# Mutating a nanobody against a rubrerythrin domain protein

The target was a rubrerythrin diiron-binding domain-containing protein from *Desulforamulus*, possibly a single domain of it.

Target sequence: MPKITQCKRDEYKGGGEFIVAKLTQKEIQNNLLKQAYDGEVLRQAKYSYLMDIIKDKRLKKLFKVFAMTARGHIAELKQEMQNLDIK

Starting nanobody: QVQLQESGGGLVQAGGSLRLSCAASGNIAGADLVGWYRQAPGKERELVAGINKRGITDYADSVKGRFTISRDNAKNTVYLQMNSLKPEDTAVYYCAVLNVNWSSSDGLSEYWGQGTQVTVSS

Co-folded model of the target and the binder:
């Protein structure tokens, strides 16, 4: 289960008021891109595993194709995360 | 509909190199997988190297670092550069194009060449 990122709280302001944390567009993009990246990594691993254990030769080829598609998505997401300085 | 013609196979001494070519009769740039499979006597056909439409490559563990797949989309040709060849690389090498086709009953369209023999002598 992926670790849930806790919402940040901004600096407390005087006067006894609570400040509700707001996520910036950059923080939203960071979280969503990381989730998409992790999802594609899991898909790639799943298809590679299924390909290894399935005896049907046609399905092996199909899952090979799916695994390579997922690797393409991973490469694209990694590049986008680097462009946005997401770690 | 896609016809594939392999060339470049032959007999080579261990440690040598060969370059296989596969000329396609149609556009392969959009193919879900273009690549090379091989089949040694008594063994099942296995993927050696593949490249997808995004340019992602994959190699069998036994050939990583020695073989390089490349593609010339303008010529509809895929290549396999095979270096540091070993007797274990002896096989018939097949060019293949695989496309996911959900409109077909099989879900996958496969096109295969006739194969080219590679023999590596010790």
């Amino acid at each position: 289960m992926p670790k849930i990122t806790q919402c940040k709280r901004d600096e407390y302001k005087g006067g006894g008021e609570f400040i509700v944390a707001k996520l910036t567009q950059k923080e939203i993009q960071n979280n969503l891109l990381k989730q998409a990246y992790d999802g594609e990594v899991l898909r790639q691993a799943k298809y590679s595993y299924l390909m290894d254990i399935i005896k049907d030769k046609r399905l092996k080829k199909l899952f090979k194709v799916f695994a390579m598609t997922a690797r393409g998505h991973i490469a694209e997401l990694k590049q986008e995360m680097q462009n946005l300085d997401i770690k | 509909q896609v016809q594939l013609q392999e060339s470049g196979g032959g007999l080579v001494q261990a440690g040598g190199s060969l370059r296989l070519s596969c000329a396609a009769s149609g556009n392969i740039a959009g193919a879900d997988l273009v690549g090379w499979y091989r089949q040694a006597p008594g063994k099942e056909r296995e993927l050696v190297a593949g490249i997808n439409k995004r340019g992602i490559t994959d190699y069998a563990d036994s050939v990583k670092g020695r073989f390089t797949i490349s593609r010339d989309n303008a010529k509809n040709t895929v290549y396999l550069q095979m270096n540091s060849l070993k007797p274990e690389d002896t096989a018939v090498y097949y060019c293949a194009v695989l496309n996911v086709n959900w409109s077909s009953s099989d879900g996958l369209s496969e096109y295969w060449g006739q194969g080219t023999q590679v023999t590596v002598s010790s």

The site was a helical surface running from K57 to E76, where nonpolar residues such as V65, F66 and M68 lay among lysines and arginines. Numbering is sequential along each chain and follows no antibody scheme.

All structures and outcomes here were predicted by computation, and none was tested in the laboratory. Each trial mutated the baseline, the best design so far, and only improvements were carried forward.

## Trial 1: T57Y, V100M and L108R

In the binder's CDR2, T57 made a backbone hydrogen bond to target R71. In CDR3, V100 grazed target L62, V65 and F66, and L108 rested against K61. Together, the mutations produced weaker predicted binding. No reliable pose emerged, but an arginine at 108 may have been repelled by target K61.

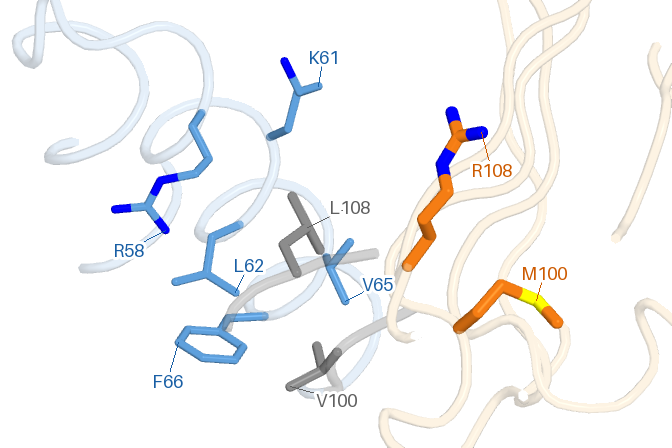
L108R and V100M overlaid on the earlier pose near target R58, K61, L62, V65 and F66, with old side chains gray, new ones orange and target residues blue. Here and below, any dashes link polar atoms that lie close in one sampled model; the text follows the consensus of the predictions, so the two can differ.

## Trial 2: N99T, D106E and S109T

Of these CDR3 residues, only D106 had steady target contact, lying against R58 and forming a backbone hydrogen bond to it. With the three mutations, the binder's predicted hold tightened, and the variant became the baseline. E106 kept the same contacts and neither threonine gained any, so the contacts did not explain the improvement.

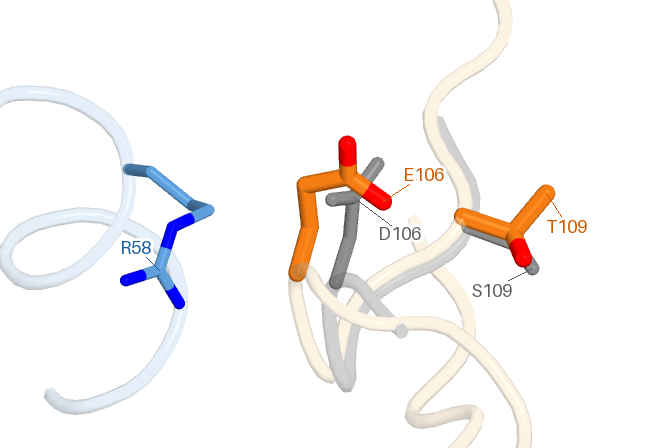
D106E and S109T, shown with target R58.

## Trial 3: L33F

L33 in CDR1 packed against target V65 and M68. Set against the baseline, L33F was predicted to underperform by a wide margin. The variant could not be placed with confidence. Phenylalanine is also nonpolar, so its larger, rigid ring was probably a poor fit for the space.

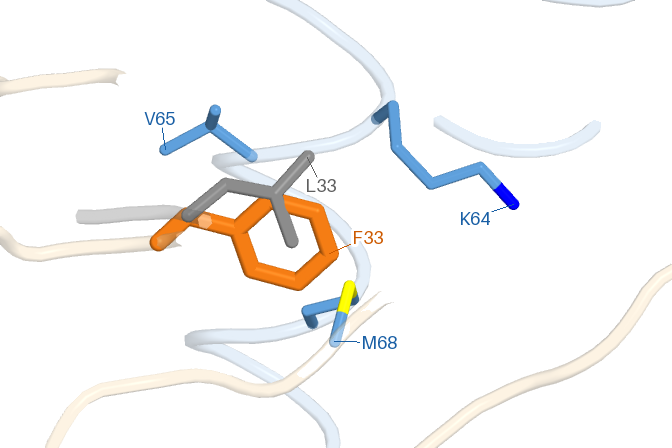
L33F overlaid on the earlier pose beside target K64, V65 and M68.

## Trial 4: L98R and V100A

In CDR3, L98 lay against target K61 and V65, while V100 brushed the nonpolar patch. Carrying both mutations, the binder was expected to attach far less firmly. Its pose was uncertain. A positive charge beside target K61 and V65 was a plausible cause, although the smaller residue at 100 may have contributed.

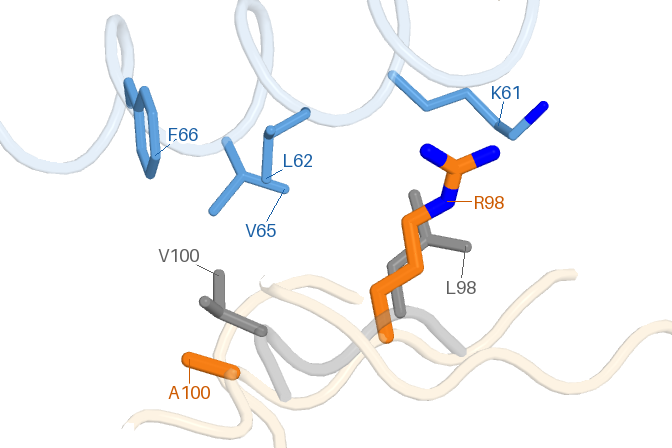
L98R and V100A overlaid on the earlier pose near target K61, L62, V65 and F66.

## Trial 5: N52Y, I56L and V100M

In CDR2, N52 hydrogen-bonded to the backbone of target M68, and I56 touched R71 and G72. The binder's V100 made only glancing contact. These mutations produced much weaker predicted binding, with no dependable pose. A bulky tyrosine may have been unable to reproduce asparagine's hydrogen bond, but its effect was not isolated.

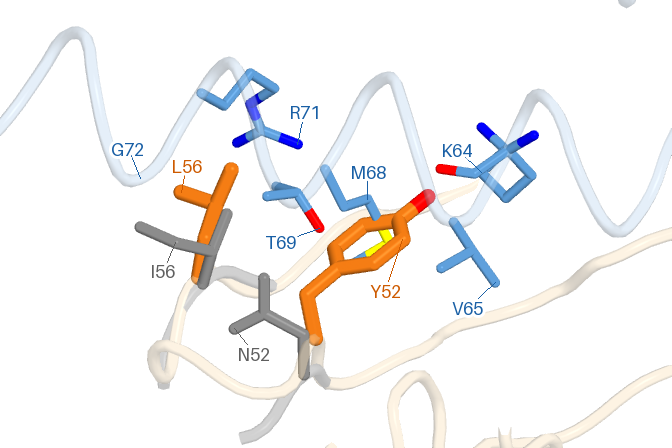
I56L and N52Y overlaid on the earlier pose around target M68, R71 and G72.

## Trial 6: D32L and W102Q

D32 in CDR1 touched target V65, and W102 in CDR3 leaned on F66. With both replaced, the modelled hold loosened greatly, and no clear pose remained. Losing the aromatic contact with target F66 was one likely cost, though D32L could also have been responsible.

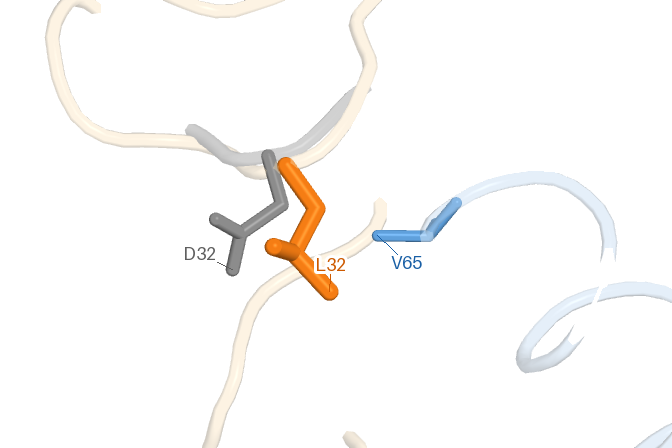
D32L overlaid on the earlier pose beside target V65.

## Trial 7: T57I and L108S

The binder's T57 bonded through its backbone to target R71, and L108 packed against K61 and L62. The pair was predicted to fall far short of the baseline. No trustworthy pose was found. A backbone bond can survive a side-chain change, so the loss of leucine's nonpolar surface seemed the likelier cause.

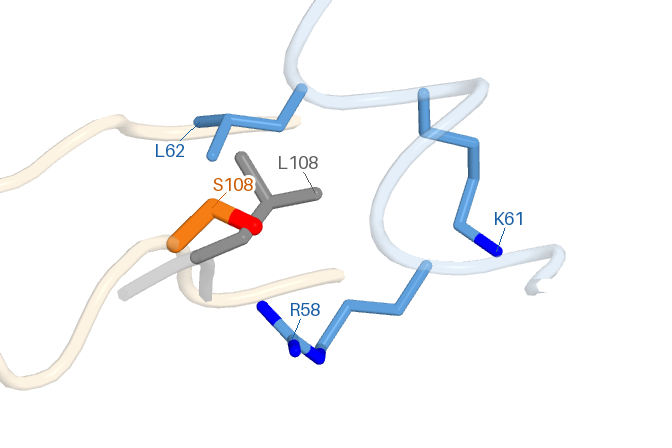
L108S overlaid on the earlier pose near target R58, K61 and L62.

## Trial 8: T57G and L108R

The same binder residues changed again: T57, bonded to target R71, and L108, resting on K61 and L62. Carrying glycine and arginine there, the binder was expected to attach much less firmly. Its placement was unresolved. Glycine may have made CDR2 too flexible, and arginine may have suited the positively charged surroundings poorly.

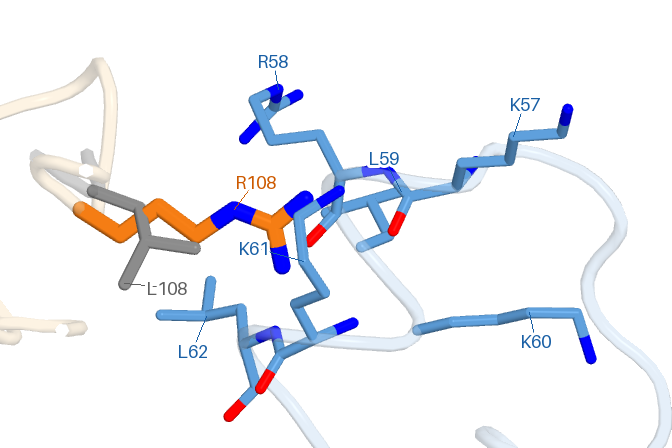
L108R overlaid on the earlier pose alongside target residues K57 to L62.

## Trial 9: R54A and L108V

R54 in CDR2 formed a salt bridge with target E76, while L108 in CDR3 contacted K61 and L62. Shortening both side chains produced weaker predicted binding and left the pose in doubt. Alanine cannot form a salt bridge, and valine has less reach than leucine, so either could have cost contact.

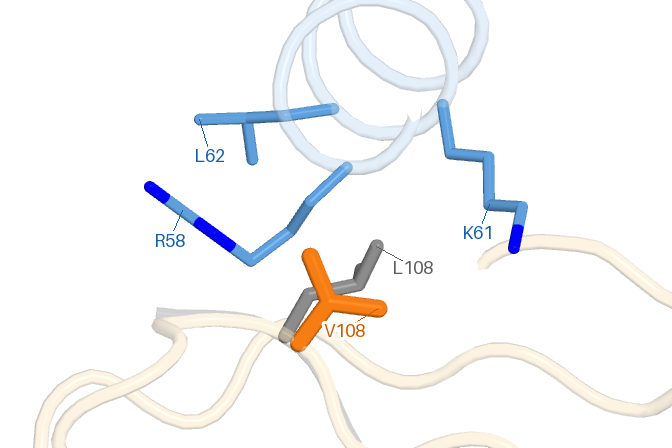
L108V, shown with target R58, K61 and L62.

## Trial 10: R54F and T57I

The binder's R54 paired with target E76, and T57 made its backbone bond to R71. With these mutations, the predicted hold tightened greatly, and the variant became the baseline.

F54 gave up the salt bridge but spread across target T69, G72, H73 and E76. I57 kept the backbone bond, while the binder's L33 lost contact with target V65. Because glycine has no side chain, G72 probably left a shallow hollow on the helix that suited a flat ring. That pointed toward F54, although the two mutations were not separated.

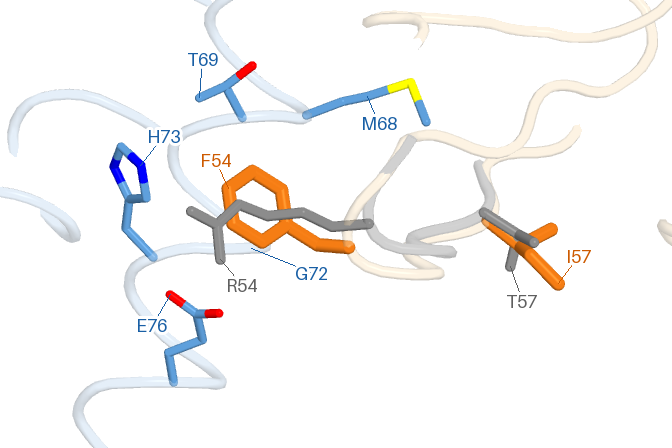
R54F and T57I, shown with target M68, T69, G72, H73 and E76.

## Trial 11: L33A, L98G and E106I

The binder's L33 touched target M68, L98 touched V65, and E106 lay against R58 with a backbone hydrogen bond. Compared with the new baseline, this set was predicted to perform far worse. It gave no convincing pose. Trimming two leucines probably stripped away central nonpolar packing, while the part played by E106I was unclear.

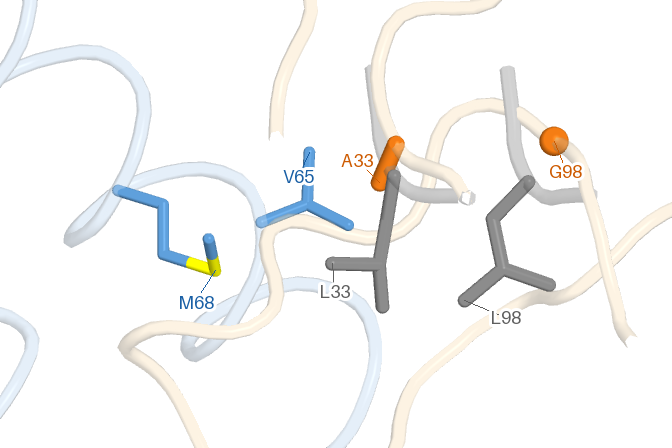
L33A and L98G overlaid on the earlier pose beside target V65 and M68.

## Trial 12: G50L, N52V and D58G

All three CDR2 residues met target M68: G50 faintly, N52 by packing and a hydrogen bond to its backbone, and D58 by packing. D58 also formed salt bridges with target K64 and R71. Carrying these mutations, the binder was expected to attach far less firmly.

It adopted a different pose, with L50 on target L42, V52 on D38, V41 and L42, and G58 without steady contact. Removing the polar anchors, perhaps with added crowding at 50, likely undermined the original arrangement.

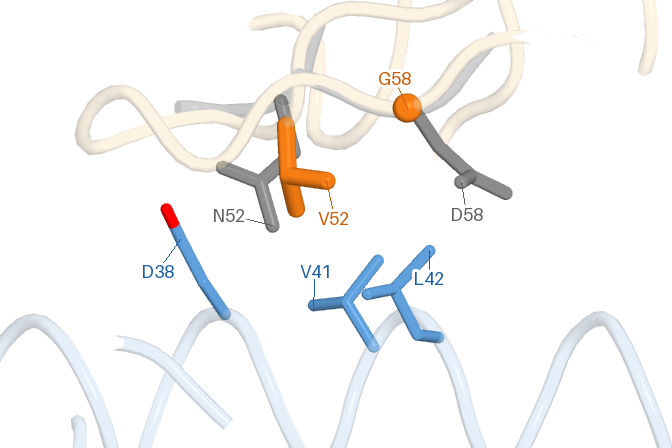
N52V and D58G near target D38, V41 and L42, with the old binder overlaid on the new pose.

## Trial 13: L33W and G50N

The binder's L33 packed against target M68, which G50 only skimmed. Enlarging both produced much weaker predicted binding, and no pose could be assigned with confidence. Crowding near target M68 was a reasonable explanation, consistent with L33F.

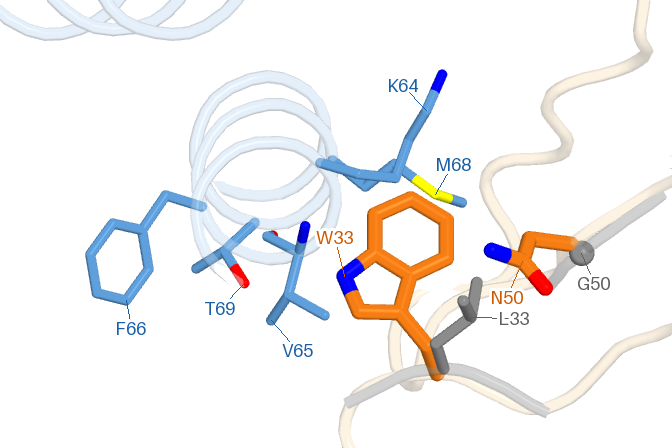
L33W and G50N overlaid on the earlier pose near target K64, V65, F66, M68 and T69.

## Trial 14: G107E

G107 in CDR3 made marginal contact with target L62. With G107E, the predicted hold tightened, and the mutation joined the baseline.

E107 had no steady target contact itself. Elsewhere, the binder's L33 gained contact with target K64, and V100 and W102 with V65, while E106 lost both its packing and its hydrogen bond to R58. The glutamate may have resettled the loop or offered longer-range attraction to this positively charged surface.

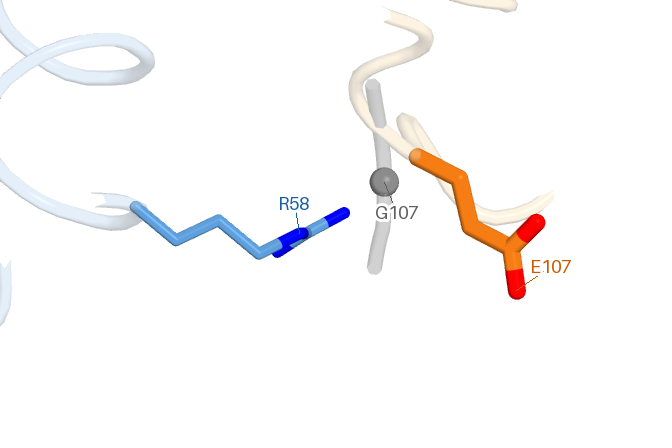
G107E, shown with target R58.

## Trial 15: L108D

L108 in CDR3 still rested on target K61 and L62. Set against the baseline, L108D was predicted to underperform severely, and it yielded no reliable pose. A negative charge near lysine might seem favorable, but this single mutation suggested that the position depended on nonpolar packing against target L62 and the hydrocarbon part of K61.

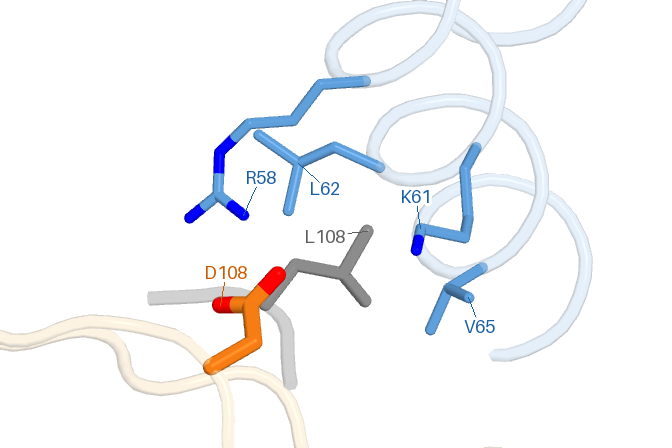
L108D, shown with target R58, K61, L62 and V65.

## Trial 16: F54K

F54 in CDR2 covered target T69, G72, H73 and E76. Carrying F54K, the binder was expected to attach much less firmly. K54 restored a salt bridge with target E76 but lost the other three contacts. Since I57 was unchanged, the result suggested that broad packing at 54 was worth more than a charge pair.

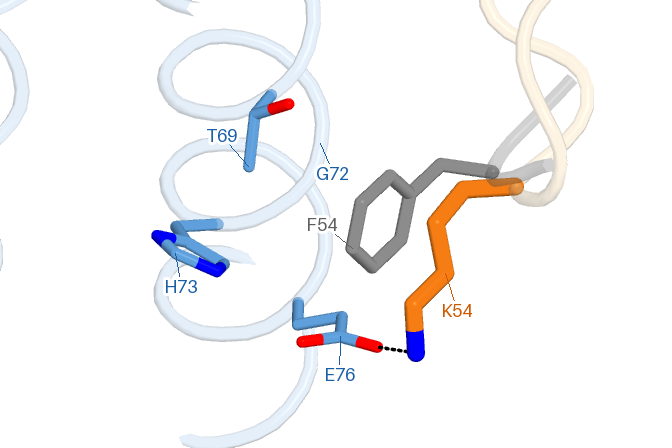
F54K, shown with target T69, G72, H73 and E76.

## The final design: R54F, T57I, N99T, D106E, G107E and S109T

The best design came from trial 14 and included the mutations from trials 2 and 10. It had a confidently modelled interface and was predicted to bind far better than the starting nanobody.

Final sequence: QVQLQESGGGLVQAGGSLRLSCAASGNIAGADLVGWYRQAPGKERELVAGINKFGIIDYADSVKGRFTISRDNAKNTVYLQMNSLKPEDTAVYYCAVLTVNWSSSEELTEYWGQGTQVTVSS

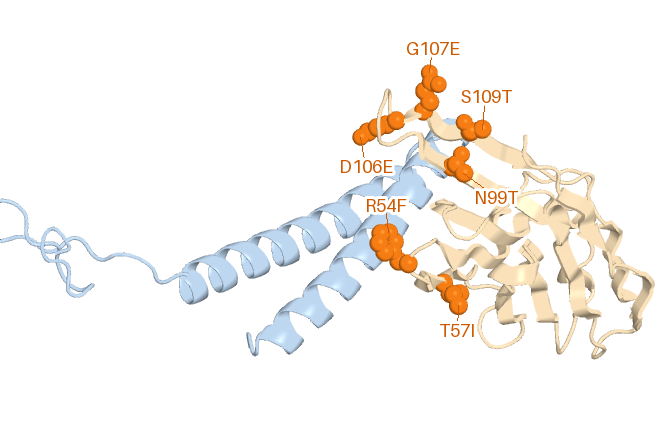
The final complex, with the target pale blue, the binder pale orange and side chains that differ from the start as orange spheres.

## What this target wants from a binder

The predictions favored nonpolar side chains fitted along the helix: phenylalanine at 54 over target T69, G72, H73 and E76, and leucines at 33 against K64 and M68, at 98 against K61 and V65, and at 108 against K61 and L62. The binder's I56, V100 and W102 extended this packing. Single mutations supported the choices at 33, 54 and 108, whereas the others changed only in combination.

The favored pose also retained polar anchors, with N52 bonded to the backbone of target M68, D58 paired with K64 and R71, and E110 paired with K61. Glutamate at 107 helped, apparently indirectly.

The predictions argued against aromatic bulk at 33, charged or shorter residues at 98 and 108, removing the CDR2 polar anchors together, and trading the ring at 54 for a salt bridge.